Engineer: The target is dynein axonemal light chain 1.

Target sequence: MDNNLALLINVEKLSLSTNMIERISGIGSLKYLRILSLSRNNIKTFSGLEAIGDHLEELWISYNLIEKIKGVSALKALKILYMGNNLVKDWAEFNRLQEIPNLQDLLFINNPICENMDVESWRVQVIKRLPALKKLDAIPIVYATYLLIYIFYRITQ

Starting minibinder: GKDINVIKVLKKAPKGKKLPSKILDGEKFNVYRYKDGDKFVYVLSTVPLEELASSPSTVYIVTDPKLLDNPKDF

Predicted structure:
Amino acid sequence: MDNNLALLINVEKLSLSTNMIERISGIGSLKYLRILSLSRNNIKTFSGLEAIGDHLEELWISYNLIEKIKGVSALKALKILYMGNNLVKDWAEFNRLQEIPNLQDLLFINNPICENMDVESWRVQVIKRLPALKKLDAIPIVYATYLLIYIFYRITQ
Amino acid sequence: GKDINVIKVLKKAPKGKKLPSKILDGEKFNVYRYKDGDKFVYVLSTVPLEELASSPSTVYIVTDPKLLDNPKDF
């Protein structure tokens, strides 16, 4: 495996967006990688990301084919997860995000699980399950004033 | 195919065809083109390929030539 990445050993941000990738492999030697974009590919699972889970801080994986989030507990350093426009449809899979200990910023719009939910209901359900989350779908979560932000949004529509 | 092994591209051709550099969001990227079967793969890097192993970098791997001027990060 070490013959794979000698040239990229010091890469800090790697974008593989829009490349029709189906499987994640061969990234384990990227010890300084903090930000990985896999957006707009054909990825179905998080398999392979465990190899960099100790230090990866941001994962951009929107516009893929992810239905199952199994194995995300390996992403111990991850703070930012953008996975909008995937195929996650039930709360059992969504709840696996609780296994990511440092997760603070989540983009999850346009997954089947949030289909037919209004925005207020969606945010309440997520906040109940991920109470340490600081931002959801590009909008900060201010727990002390969450109800006030929701009321203000409705008044200004 | 549908699987792109970034490592395979870089390993097989440590020096691709150098193309004109591009500036993306105020930052200069070196641009290299590699052949992968019947397709091209483009590597954009904030450092020359010769320095990738020794310097911090931002790297984009692009297979759709329409995206060379605006690689998507989203």

Analyst: Every structure and every effect of a substitution here is inferred from computational prediction, not measured.

Engineer: What does Y60P do in the binder's fifth strand?

Analyst: It is predicted to destabilize the complex severely. Tyr60 rests against target Ser15, in a strand paired with the target's backbone, and the proline variant cannot be placed reliably. Proline lacks an amide hydrogen and restricts the backbone, so it probably distorts that strand.

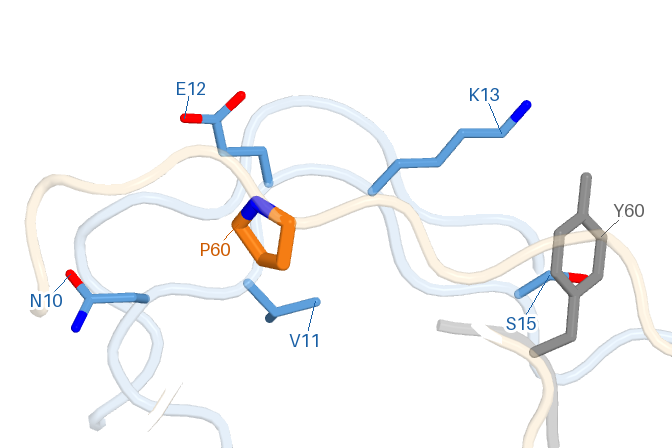
Y60P is overlaid on the parent's pose near target Lys13 and Ser15, with the old side chain gray, the new one orange and target residues blue. The close-ups each come from a single predicted structure, whose polar contacts are dashed; the discussion ignores those that don't recur across predictions.

Engineer: And Y60F at the same position?

Analyst: It outperforms the start in silico and becomes the parent. The ring, now without its hydroxyl, still meets target Ser15. Elsewhere, binder Lys2 gains a backbone hydrogen bond with target Glu22, and binder Phe74 reaches target Ile35. The local contact alone doesn't explain the gain.

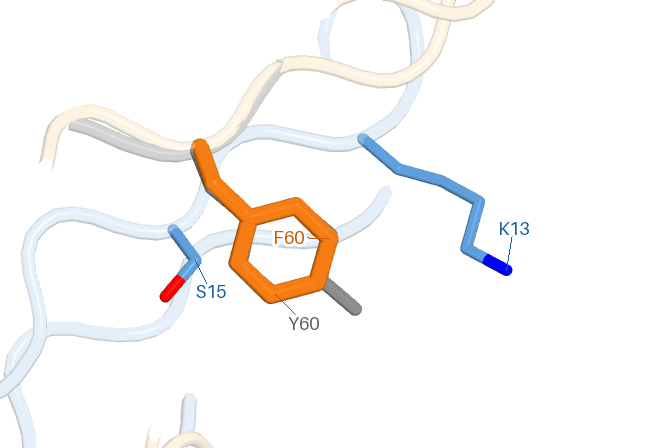
Y60F is shown beside target Lys13 and Ser15.

Engineer: What about P56F, in the loop before that strand?

Analyst: It underperforms in silico. Pro56 touches target Glu12, and phenylalanine adds target Asn10 and Tyr32, but binder Lys2 loses its new backbone bond. Proline's rigidity may serve this loop better than extra contact does.

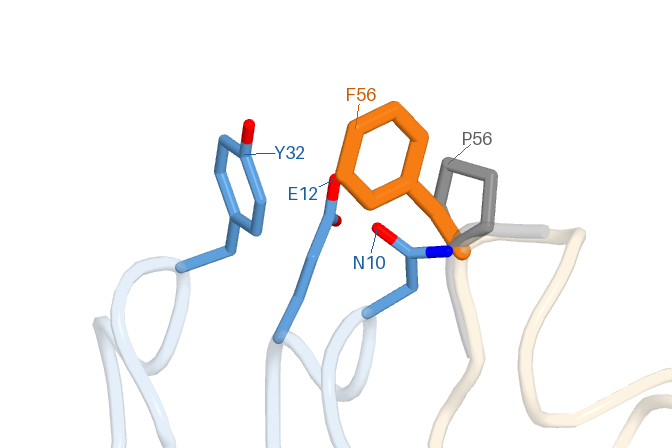
P56F is shown with target Asn10, Glu12 and Tyr32.

Engineer: How do I7T, L10E, S55D and I61A fare together?

Analyst: They are predicted to destabilize the complex greatly, leaving no dependable arrangement. In the parent, binder Ile7, Leu10 and Ile61 lie against target Leu5, Leu8 and Leu16 respectively, while binder Ser55 grazes target Asn10. Losing hydrophobic surface may hurt, but no single substitution can be blamed.

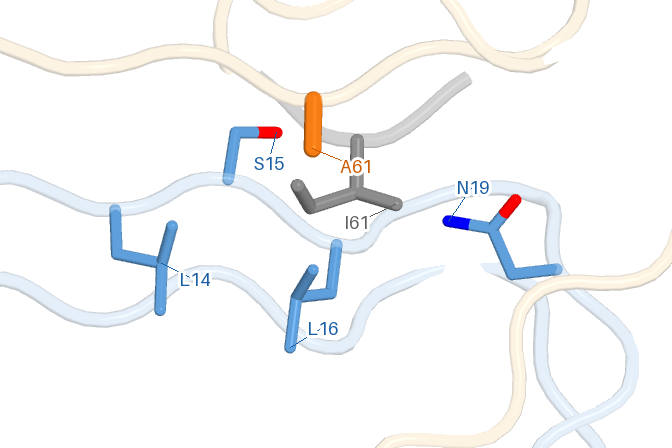
I61A is shown with target Leu14, Ser15, Leu16 and Asn19.

Engineer: What does L52F do in the binder's loop?

Analyst: It underperforms the parent in silico. Packing shifts from target Leu8 to Leu7, and a hydrogen bond forms with target Asn10. However, binder Ala53 and Lys2 lose backbone bonds, suggesting that the ring nudges the binder out of position.

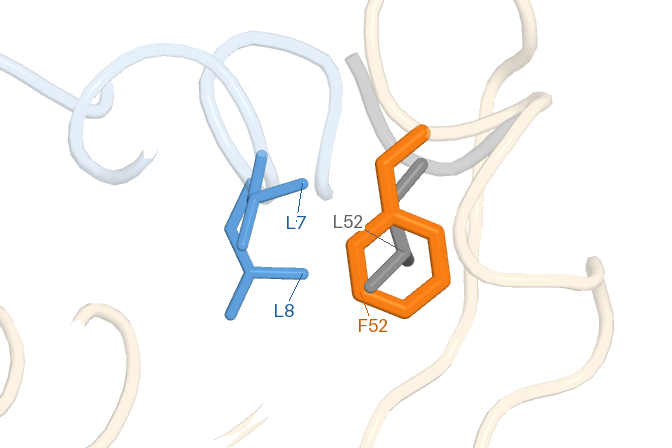
L52F is shown beside target Leu7 and Leu8.

Engineer: And L10K, in the binder's first helix?

Analyst: Predicted stability is about the same, so the parent stays. Leu10 sits against target Leu8, whereas lysine only brushes target Leu7. That hydrophobic contact seems dispensable.

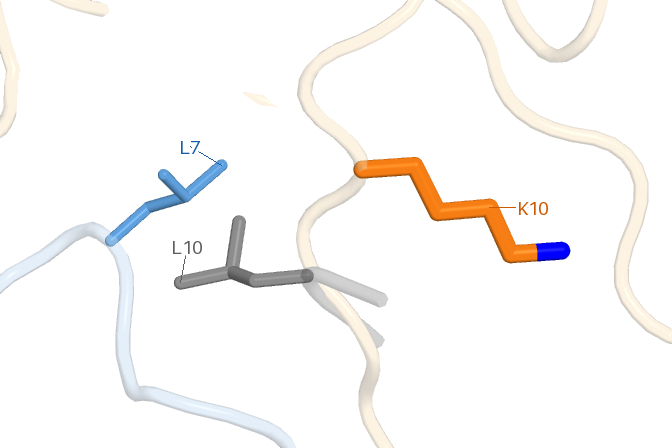
L10K is shown near target Leu7, with the old binder overlaid on the new pose.

Engineer: What happens with S57M, in the fifth strand?

Analyst: It underperforms badly in silico. Methionine keeps serine's backbone bonds with target Glu12 and Lys13 and adds packing against target Leu8 and Val11. But binder Leu52 loses target Leu8, and binder Ala53 loses its bond to target Leu7, so the longer side chain may displace the neighboring loop.

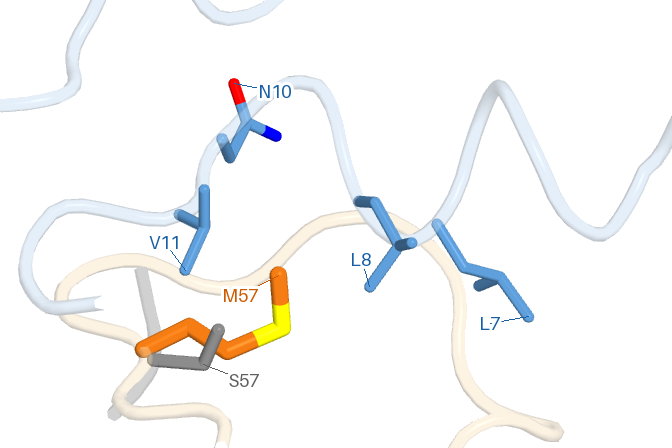
S57M is shown among target Leu7, Leu8, Asn10 and Val11.

Engineer: How about I4M, in the first strand?

Analyst: It is level with the parent in silico and isn't kept. Ile4 contacts target Asn19 and Ile21, while methionine contacts target Leu16, Ile21, Ile24 and Ser25. Either hydrophobic side chain appears to fit.

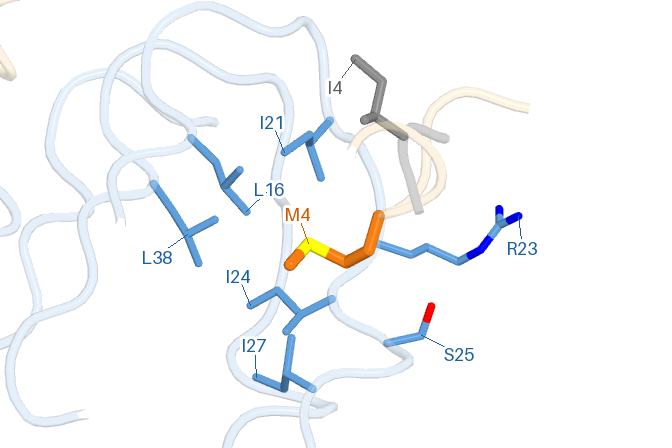
I4M is shown with target Leu16, Ile21, Ile24 and Ser25.

Engineer: What does I7E do in the first helix?

Analyst: It is predicted to stabilize the complex greatly and becomes the parent. Ile7 leans on target Leu5. Glutamate instead makes a backbone bond with target Gly26 and hydrogen bonds with target Ser29, including its backbone. Binder Ile4 also pairs with target Arg23 and Ser25, and binder Val6 meets target Leu14, while some contacts near the target's N-terminus disappear. The carboxylate plausibly anchors the helix to this loop's polar groups, helping the preceding strand align.

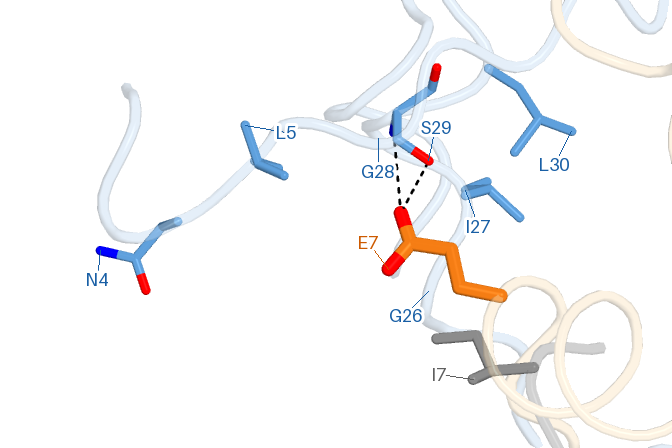
I7E is shown with target Leu5, Gly26 and Ser29.

Engineer: What about a step combining G1K, K2H, S57E and V62W?

Analyst: It falls far below the parent in silico. At the binder's N-terminus, His2 lacks lysine's backbone bond to target Arg23. In the fifth strand, Glu57 keeps the backbone pairing but loses serine's side-chain bond to target Asn10, which binder Leu52 also releases. Binder positions 1 and 62 hardly reach the target before or after. The individual effects can't be separated.

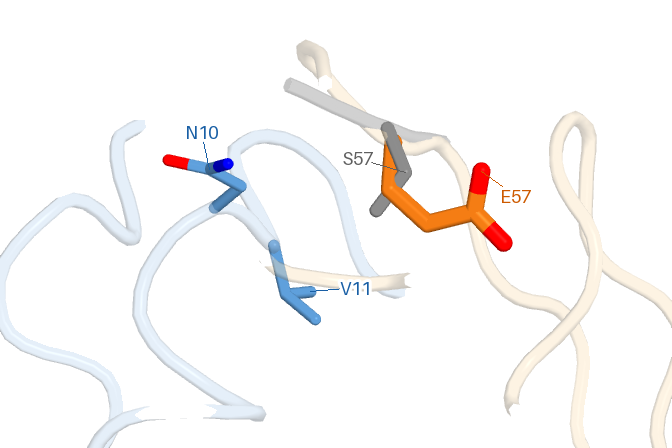
S57E is shown beside target Asn10 and Val11.

Engineer: And K11E, in the first helix?

Analyst: Predicted stability is essentially unchanged, and the parent stays. Neither side chain holds a lasting contact with the target, probably why reversing the charge matters little.

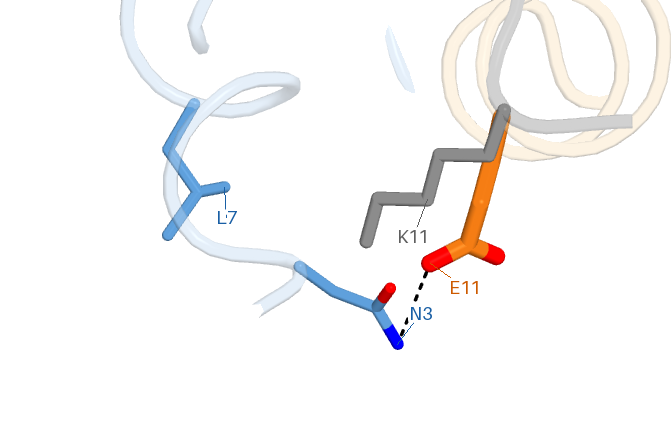
K11E is shown with target Asn3 and Leu7.

Engineer: How does the step with K15N, F29Y, F60R and L67V fare?

Analyst: It outperforms the parent in silico, and all four substitutions carry forward. Binder positions 15, in the first helix, and 29, in the third strand, stay off the interface. Binder Arg60 still meets target Ser15, and Val67, in the second helix, still meets target Thr18. Binder Phe74 gains hydrogen bonds from its backbone to target Ser15 and Ser37. A better seated tail may help, but no one substitution earns the credit.

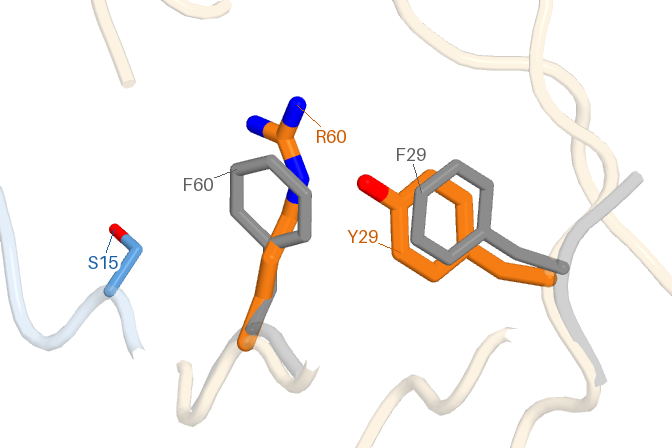
F60R and F29Y are shown with target Ser15.

Engineer: What does V59Y do in the fifth strand?

Analyst: It is predicted to destabilize the complex sharply. Val59 nestles against target Val11 and Leu14. Tyrosine preserves the backbone pairing but loses Leu14, and binder Leu52 loses its bond to target Asn10. The ring is probably too large for this hydrophobic site.

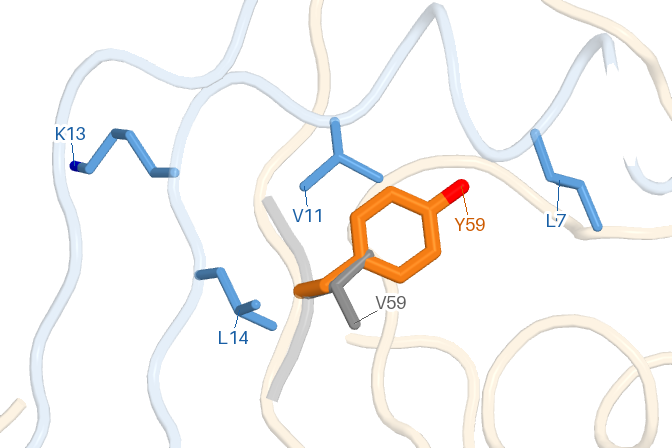
V59Y is shown among target Val11, Lys13 and Leu14.

Engineer: What about K11E on the current parent?

Analyst: It again makes no appreciable difference in silico and isn't kept. Binder position 11 still has no persistent target partner with either charge.

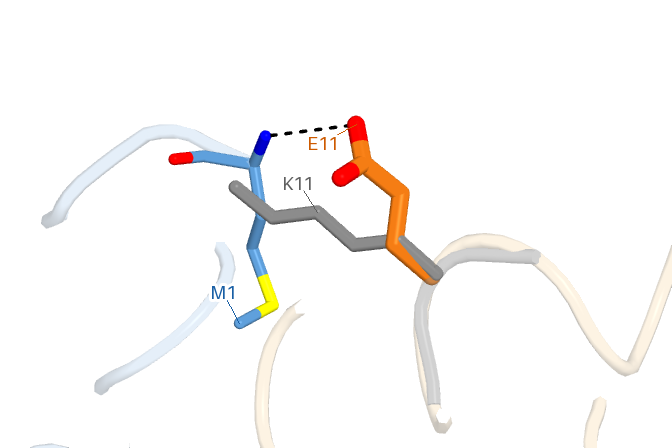
K11E is shown with target Met1.

Engineer: And V6T, in the same helix?

Analyst: It roughly matches the parent in silico, so valine stays. Val6 touches target Leu14, Leu16, Ile24 and Ile27 and bonds to the backbone of target Ser25. Threonine, similar in shape but polar, retains only Leu14. Binder Asp3 gains hydrogen bonds as its neighbors lose them, but the contacts don't fully explain the tolerance.

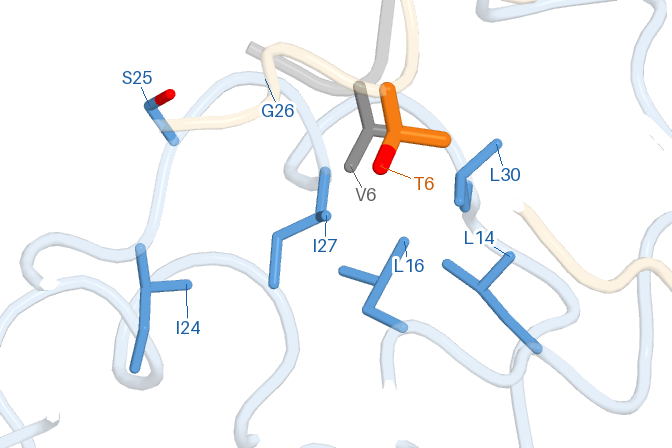
V6T is shown among target Leu14, Leu16, Ile24 and Ile27.

Engineer: What comes of K2L, D3F, S57A and D73E together?

Analyst: They are predicted to destabilize the complex. Binder Asp3 and Asp73, near opposite ends of the chain, form salt bridges with target Arg23 and Arg40 respectively. Both bridges vanish, although Phe3 still lies against Arg23 and Glu73 finds other partners. Binder Leu2 loses a backbone bond to target Arg23, while Ala57 keeps its strand pairing. Lost charge pairing is a plausible cause, though it isn't isolated.

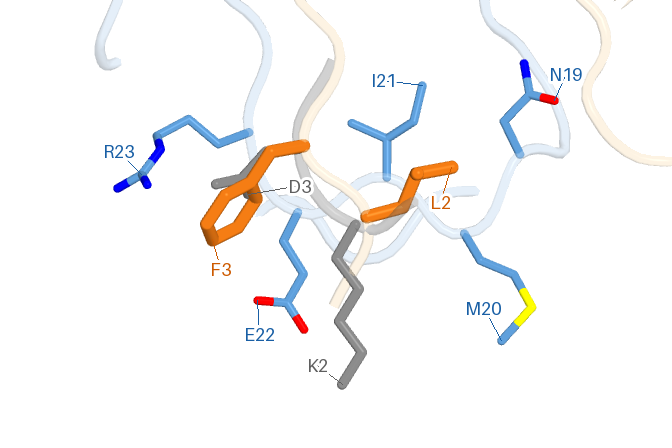
K2L and D3F are shown with target Asn19, Ile21, Glu22 and Arg23.

Engineer: And P56Y, R60T, K72Q and F74M?

Analyst: That combination underperforms in silico. Binder Tyr56 adds target Asn10 and Tyr32, as phenylalanine does there, and binder Thr60 keeps target Ser15. In the tail, Gln72 leaves target Arg40, and binder Asp73 loses its salt bridge. Met74 gives up phenylalanine's broad packing, including target Lys13 and Trp60. Either the loop or the tail could be responsible.

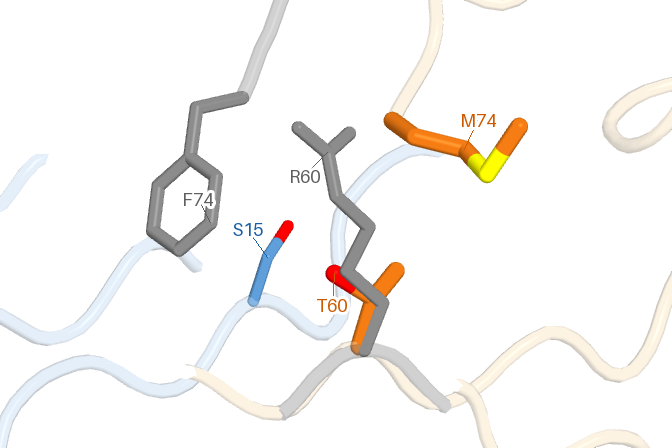
F74M and R60T are shown near target Ser15, with the old binder overlaid on the new pose.

Engineer: Which design is best overall?

Analyst: The one carrying I7E, K15N, F29Y, Y60R and L67V relative to the start. It far outperforms the start in silico, with a confidently modelled interface.

Final sequence: GKDINVEKVLKKAPNGKKLPSKILDGEKYNVYRYKDGDKFVYVLSTVPLEELASSPSTVRIVTDPKVLDNPKDF

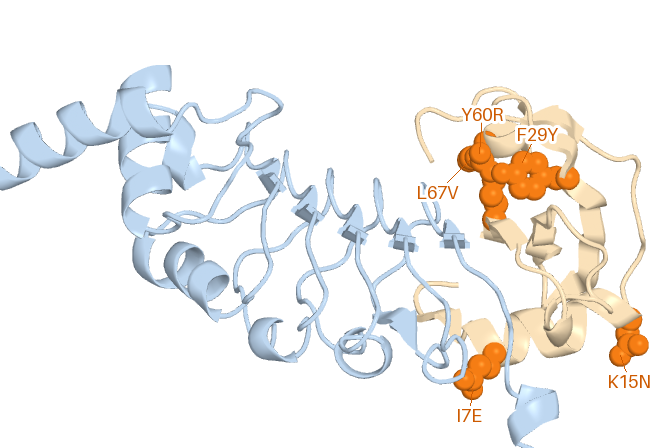
The final complex shows the target in pale blue and the binder in pale orange, with side chains that differ from the start as orange spheres.

Engineer: What does this target want from a binder?

Analyst: The predictions favor backbone pairing along two stretches: binder residues 57 to 61 with target Asn10 to Ser15, and binder residues 2 to 7 with target Glu22 to Gly26. The clearest gain is glutamate at binder position 7, facing target Ser29. Binder Ile4, Val6, Val59 and Ile61 cover the hydrophobic surface, though methionine at 4 and threonine at 6 are tolerated.

They also favor compact Ser57 and Val59 in the binder, with Leu52 and Pro56 in the adjoining loop, while position 60 accommodates phenylalanine or arginine. Combined steps suggest, less firmly, keeping binder Asp3 and Asp73 opposite the target's arginines and aromatic Phe74 against target Trp60. The changes to avoid are proline at binder position 60, bulky side chains at 57 or 59, and aromatic rings at 52 or 56, even where they add contacts.